The target is an amphibian (Batrachia) protein of the interleukin family, possibly a single domain of it. Its site is a largely acidic surface of helices and an adjoining loop, which the binder, a nanobody, meets mostly through CDR3. All structures and binding outcomes here are predictions, with no affinity measurements behind them.

Target: MMRCLCLLPAILAISVTADFGRPAADPEEGCAHVSSVFPSMLRELRNTFDKVKDYFQMKDNNLDTILLRDDLLEDFKGQLGCHSVSEMLRFYLDEVLPKANSQNKSIEQTVNFIGNTLFELRHMLKRCHRFLACEKRTKTIRQIKETYSKMEDNGINKAMGEFDIFIDYIEEYLMSKKR

Starting nanobody: QVQLVESGGGLVQAGGSLRLSCAVSGRTDRVQAMGWFRQAPGKEREFVAGIGTSDDSTYVADSAKGRFTISRDNAKNSVYLQMDSLKPEDTALYYCAAWIHDLKYYLRTAAYYNYWGQGTQVTVSS

Backbone model:
């Protein structure tokens, strides 16, 4: 098993090196701008999701299964949290949203907007948080993807129906980075 | 963090009424929805009624529709279950539960609730 340690030069070298030797003389220009827009992006995602929330939750036929359990939040708040956040953003962008978009013409524009906003969020986080390049996945994320896959087409409805939980966990991750 | 304390249970005759209360303390700002569940001996816990925080929408299980009403008092951080026209089948241990995520349709699913009270017994005699 390959260990992805805190050898991430982007995160640890920038954060630790800048903090160890001297205060950075420059504000992180892109990160200052990006940090100021995160709250509005999350609010926009929640408001937009409210337009399709009933559609996905009403179609979800497996009410006994939770996809995004509390251990995902624990991963987000852990030492490799930026890794876990990046992997979950990729999961929604690459696996869930494209299939959700094709389910119904009446929700297509709303789902597209969610996808575009998540895409922007991930790109901004990559610049500021230096997402890990290695493909280490926690047991939690592997289990999420397995549970999703086992539900077949209903996995789409479940993953979208829990979108609020995902956004809440991202918000908790971002709050933990403010120190 | 969040603590829930139920009260108001007891023995009542069929056709009677009871009002259950659930007092919420601790980090009440984290609570997005509240629900009442019940469990009769030998049965699985079932949803009775739920209420959201953002729009005061209420949801009542089919078995209780028209007889039970859920309400909240934000000033007292309390949620109530008014139970009218009680039947012996309503005999159960009634639990208050809190939901910290804004999952409107999933309000009926016990697995999403993070906090639970200890329960209050309701017994409906003939």
């Amino acid at each position: 098993m390959m260990r992805c340690l805190c050898l991430l030069p982007a995160i640890l070298a920038i954060s630790v090196t800048a903090d160890f030797g001297r205060p950075a003389a420059d504000p992180e220009e892109g990160c200052a701008h990006v940090s100021s827009v995160f709250p509005s992006m999350l609010r926009e995602l929640r408001n937009t999701f409210d337009k399709v929330k009933d559609y996905f939750q009403m179609k979800d036929n497996n009410l006994d299964t939770i996809l995004l359990r509390d251990d995902l939040l624990e991963d987000f708040k852990g030492q490799l949290g930026c890794h876990s956040v990046s992997e979950m953003l990729r999961f929604y962008l690459d696996e869930v949203l494209p299939k959700a978009n094709s389910q119904n013409k009446s929700i297509e524009q709303t789902v597209n907007f969610i996808g575009n906003t998540l895409f922007e969020l991930r790109h901004m986080l990559k610049r500021c948080h230096r997402f890990l390049a290695c493909e280490k996945r926690t047991k939690t994320i592997r289990q999420i993807k397995e549970t999703y896959s086992k539900m077949e087409d209903n996995g789409i409805n479940k993953a979208m129906g829990e979108f609020d939980i995902f956004i809440d966990y991202i918000e908790e991750y971002l709050m933990s980075k403010k120190r | 963090q969040v603590q829930l304390v139920e009260s108001g249970g007891g023995l009542v005759q069929a056709g009677g009424s009871l009002r259950l209360s659930c007092a919420v303390s601790g980090r009440t700002d984290r609570v997005q929805a509240m629900g009442w569940f019940r469990q009769a001996p030998g049965k699985e816990r079932e949803f009775v009624a739920g209420i959201g925080t953002s729009d005061d929408s209420t949801y009542v299980a089919d078995s209780a529709k028209g007889r039970f009403t859920i309400s909240r008092d934000n000033a007292k951080n309390s949620v109530y279950l008014q139970m009218d026209s009680l039947k012996p089948e309503d005999t159960a241990l009634y639990y208050c539960a809190a939901w910290i995520h804004d999952l409107k349709y999933y309000l009926r699913t016990a697995a999403y609730y993070n906090y639970w009270g200890q329960g209050t017994q309701v017994t409906v005699s003939s």

Numbering runs sequentially along each chain, not by an antibody scheme. Every change is in the binder's CDR3, and each variant is built on and compared with the reference, the best design so far.

Predicted binding improves with K104→R and Y105→G, and this variant becomes the reference. K104 only rests against target K53, whereas arginine also forms salt bridges with target D50 and D54 and hydrogen-bonds to the D50 backbone. Glycine gives up the tyrosine's packing on target Q57 and M58 but keeps the backbone hydrogen bond to Q57. The new charge pairing is a plausible cause, though neither change is tested alone.

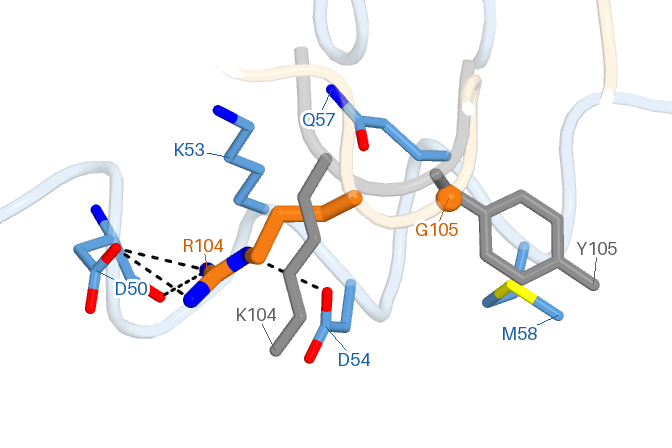
K104→R and Y105→G beside target D50, K53, D54, Q57 and M58, with old side chains gray, new ones orange and target residues blue. Dashes in these pictures mark polar contacts in a single prediction; the text follows the consensus of the predictions, so the two can differ.

With A110→P, A111→G and Y112→Q, the modeled complex seems far more loosely bound, and no reliable pose emerges. In the reference, A110 has no steady contact, A111 touches target I66, and Y112 packs on I66 and E162 while hydrogen-bonding to K158 and E162. Losing the ring or altering backbone flexibility could each be responsible.

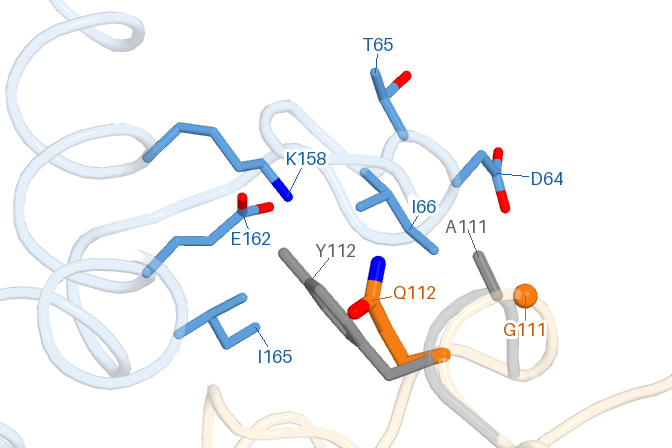
Y112→Q and A111→G overlaid on the reference pose, near target I66, K158 and E162.

When T109→A is modeled, the complex is stabilized, and the change is carried forward. Both residues pack on target L63, and binder A111 gains contact with target D64. The smaller side chain may let this stretch settle against the target loop.

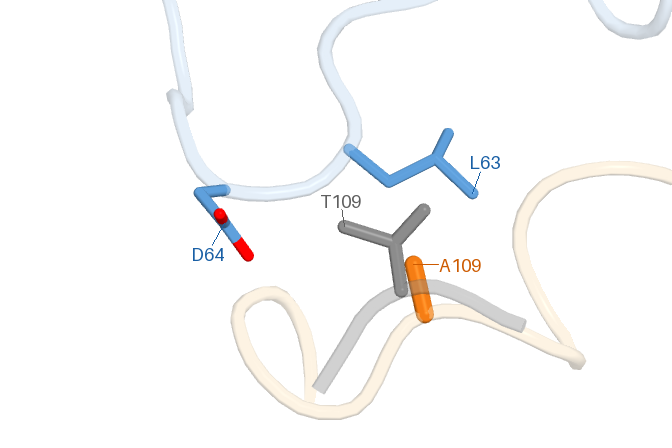
T109→A beside target L63 and D64.

For R108→L and Y112→V, the predicted consequence is a large loss, leaving the pose uncertain. R108 hydrogen-bonds to the backbone of target Q57 and packs on M58 and L63. Neither new side chain can hydrogen-bond, and valine is probably too short to span target I66, E162 and I165 as Y112 does.

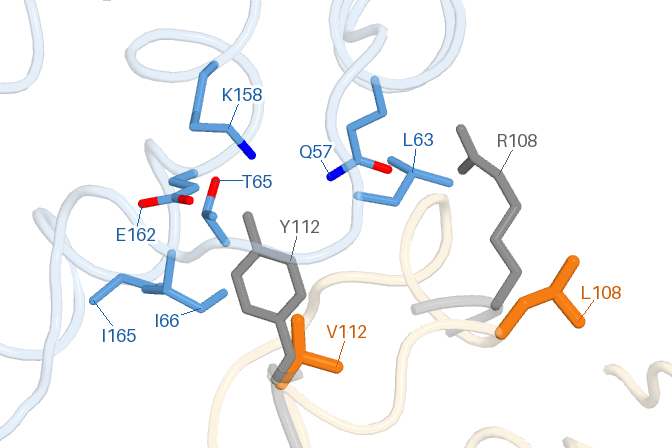
R108→L and Y112→V near target Q57, L63, I66, K158 and E162.

Computed binding worsens sharply with G105→T and Y106→K, and the nanobody finds no dependable placement. G105 contacts target Q57 through its backbone, while Y106 lies against target Q57, D60, L63 and G161 and hydrogen-bonds to D60. Lysine suits the site's charge but likely cannot replace that broad ring; threonine's share is unknown.

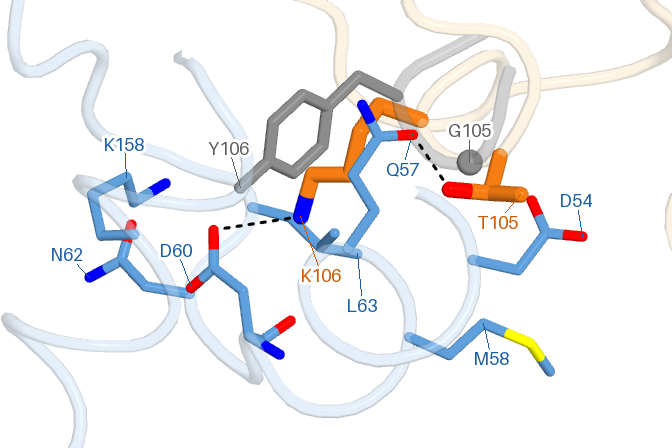
G105→T and Y106→K near target Q57, M58, D60 and L63.

With R104→G, R108→G and A111→P, the predicted complex seems much looser and lacks a clear pose. The glycines remove the side chains that pair with target D50 and D54 and reach the Q57 backbone, while proline replaces an alanine touching target D64. Stripping positive charge from an acidic interface is a likely cost.

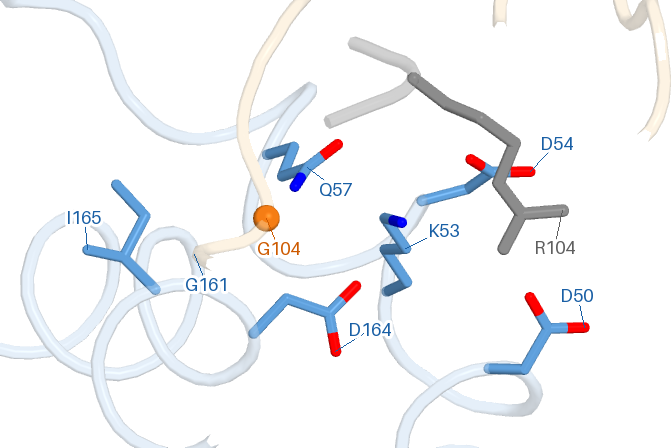
R104→G overlaid on the reference pose, near target D50, K53 and D54.

When R104→S and A109→P are modeled, the complex is strongly destabilized, with no trustworthy pose. Serine is too short and uncharged to reproduce the salt bridges to target D50 and D54. Proline may also strain the loop where A109 meets target L63.

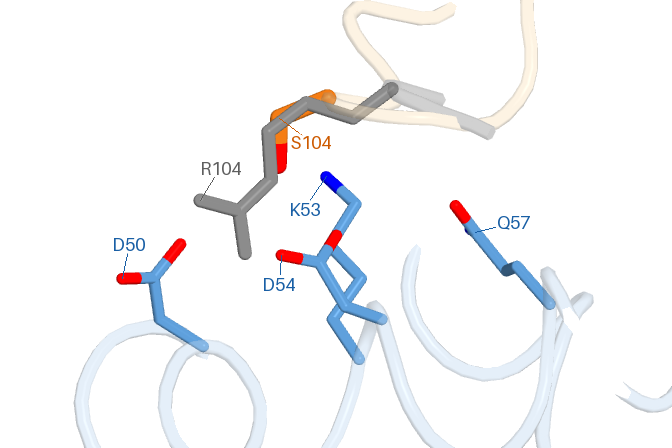
R104→S overlaid on the reference pose, near target D50, K53, D54 and Q57.

L103→H and Y106→F bring a large predicted loss, and the pose becomes unreliable. L103 only grazes target K53 and Q57. Phenylalanine keeps the ring at 106 but lacks the hydroxyl suited to bonding with target D60. That may matter, though histidine could instead be disturbing the loop.

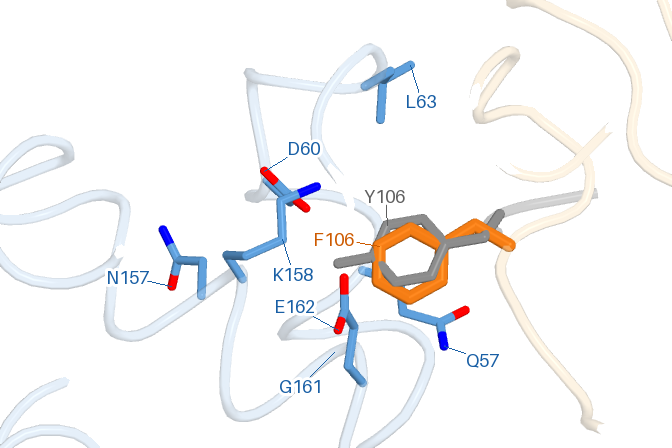
Y106→F near target Q57, D60, L63 and G161.

Predicted binding holds about level with A111→P, so the reference keeps alanine. Proline retains the contact with target D64 and adds packing on I66, without clear benefit. Its tolerance here suggests that the glycines drive the loss seen with R104→G, R108→G and A111→P.

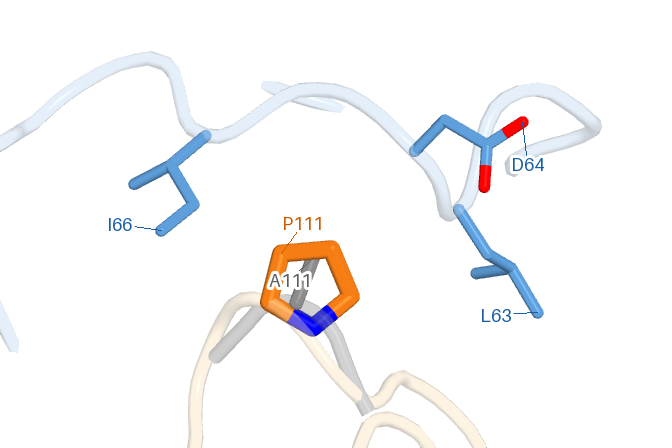
A111→P beside target L63, D64 and I66.

With H101→I, L103→Q and G105→Y, the complex is expected to be far more loosely bound, and its pose is unresolved. H101 packs on target I165, D168 and Y169 and hydrogen-bonds to D168, which isoleucine's side chain cannot do. L103 has little contact to lose, and the starting design accommodates tyrosine at 105, so H101→I is a reasonable but unproven suspect.

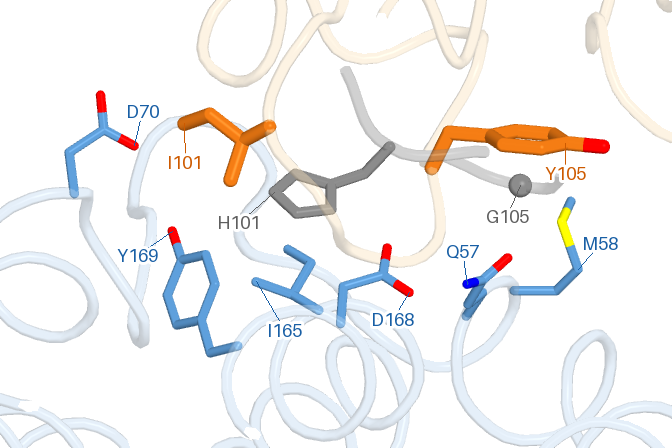
G105→Y and H101→I overlaid on the reference pose, near target Q57, M58, I165, D168 and Y169.

Modeling D102→P, G105→L and R108→F greatly destabilizes the complex and yields no convincing pose. In the reference, all three positions make hydrogen bonds involving backbone: D102 with target K53, and G105 and R108 with Q57. Proline, rigid and without an amide hydrogen, could upset this arrangement, but the effects cannot be separated.

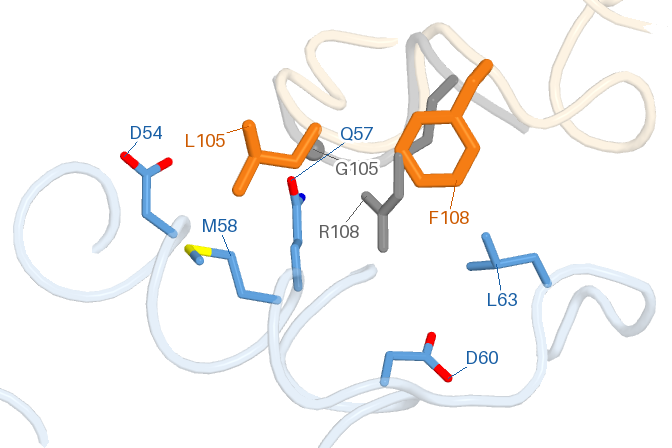
G105→L and R108→F near target Q57, M58 and L63.

The computed consequence of R104→G alone is a large loss, with no settled pose. Glycine forfeits the salt bridges to target D50 and D54 and the packing on K53, and may loosen the loop. This change could by itself account for the earlier loss that includes it.

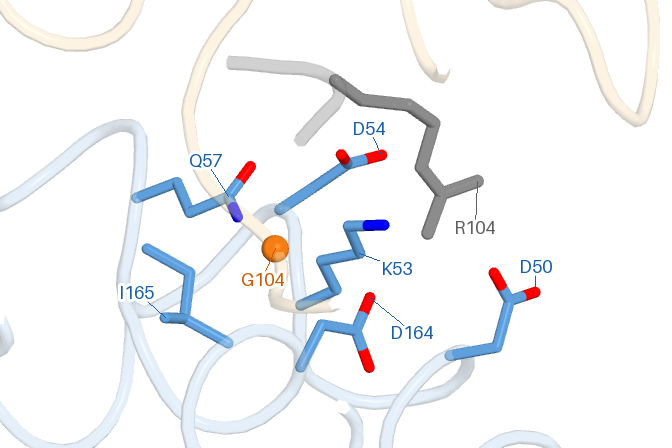
R104→G overlaid on the reference pose, near target D50, K53, D54 and Q57.

Predicted binding worsens with Y106→L, although a pose survives. Leucine still packs on target Q57 but loses L63, G161 and the hydrogen bond to D60. The position appears to need tyrosine's reach and polar tip, beyond mere hydrophobic bulk.

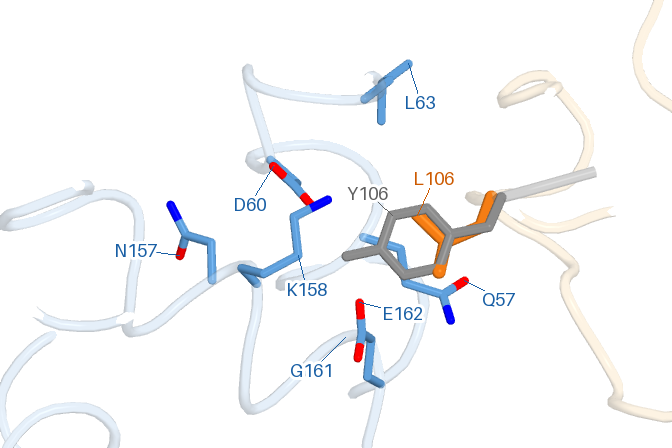
Y106→L beside target Q57, D60, L63 and G161.

With R104→G and R108→S, the modeled complex seems much more weakly held and has no well-defined pose. The arginine side chains facing target D50, D54, Q57 and M58 are gone. Since R104→G is already so costly alone, this says little about position 108.

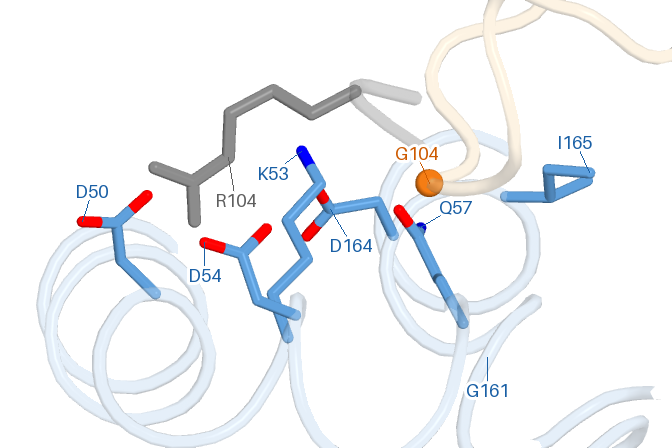
R104→G overlaid on the reference pose, with target D50, K53 and D54 nearby.

When W99→G, R108→V and A111→P are modeled, the complex is greatly stabilized, and the variant becomes the reference. Glycine loses W99's packing on target I165. Valine only brushes target L63, giving up R108's contacts with Q57 and M58, and R104 loses its hydrogen bond to the D50 backbone. Proline adds packing on target I66, but is about neutral alone. The contacts do not explain the gain; removing bulk may let CDR3 sit more comfortably.

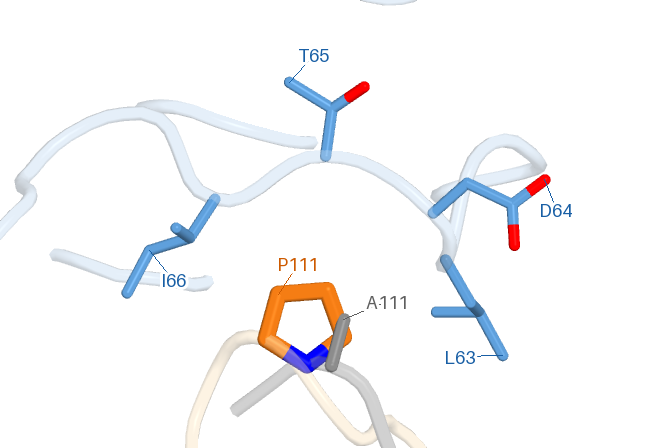
A111→P with target L63, D64, T65 and I66.

This last variant is the best overall, with a confidently modeled interface and predicted binding far better than the start's. It carries W99→G, K104→R, Y105→G, R108→V, T109→A and A111→P.

Final nanobody: QVQLVESGGGLVQAGGSLRLSCAVSGRTDRVQAMGWFRQAPGKEREFVAGIGTSDDSTYVADSAKGRFTISRDNAKNSVYLQMDSLKPEDTALYYCAAGIHDLRGYLVAAPYYNYWGQGTQVTVSS

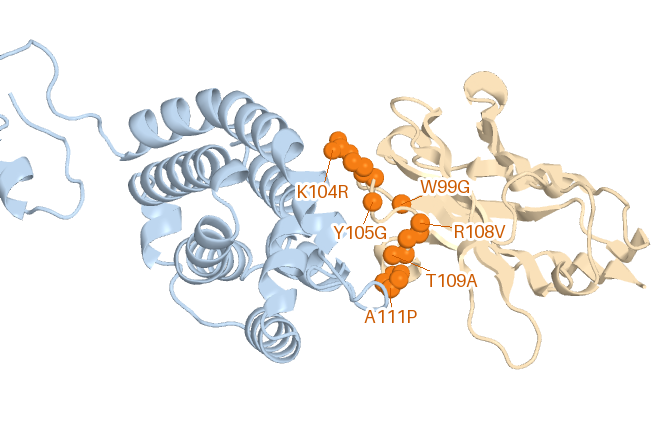
The whole final complex, with the target pale blue, the binder pale orange and side chains that differ from the start as orange spheres.

For this target, the predictions favor a long, positive side chain at binder 104, with arginine pairing with target D50 and D54, and tyrosine at 106, spanning target Q57, L63 and G161 and bonding to D60. They also favor keeping binder Y112 against target I66, K158 and E162, and H101 against I165 and D168, though neither is changed alone. Further modeled support comes from binder R30 in CDR1 with target E172, D102 with K53, the G105 backbone with Q57, and N114 with D70.

Alanine suits 109, either alanine or proline fits 111, and smaller residues at 99 and 108 do well together alongside P111. The predictions argue against shrinking 104 or replacing Y106 and, less certainly, against replacing H101 or Y112 or putting proline at 102, 109 or 110.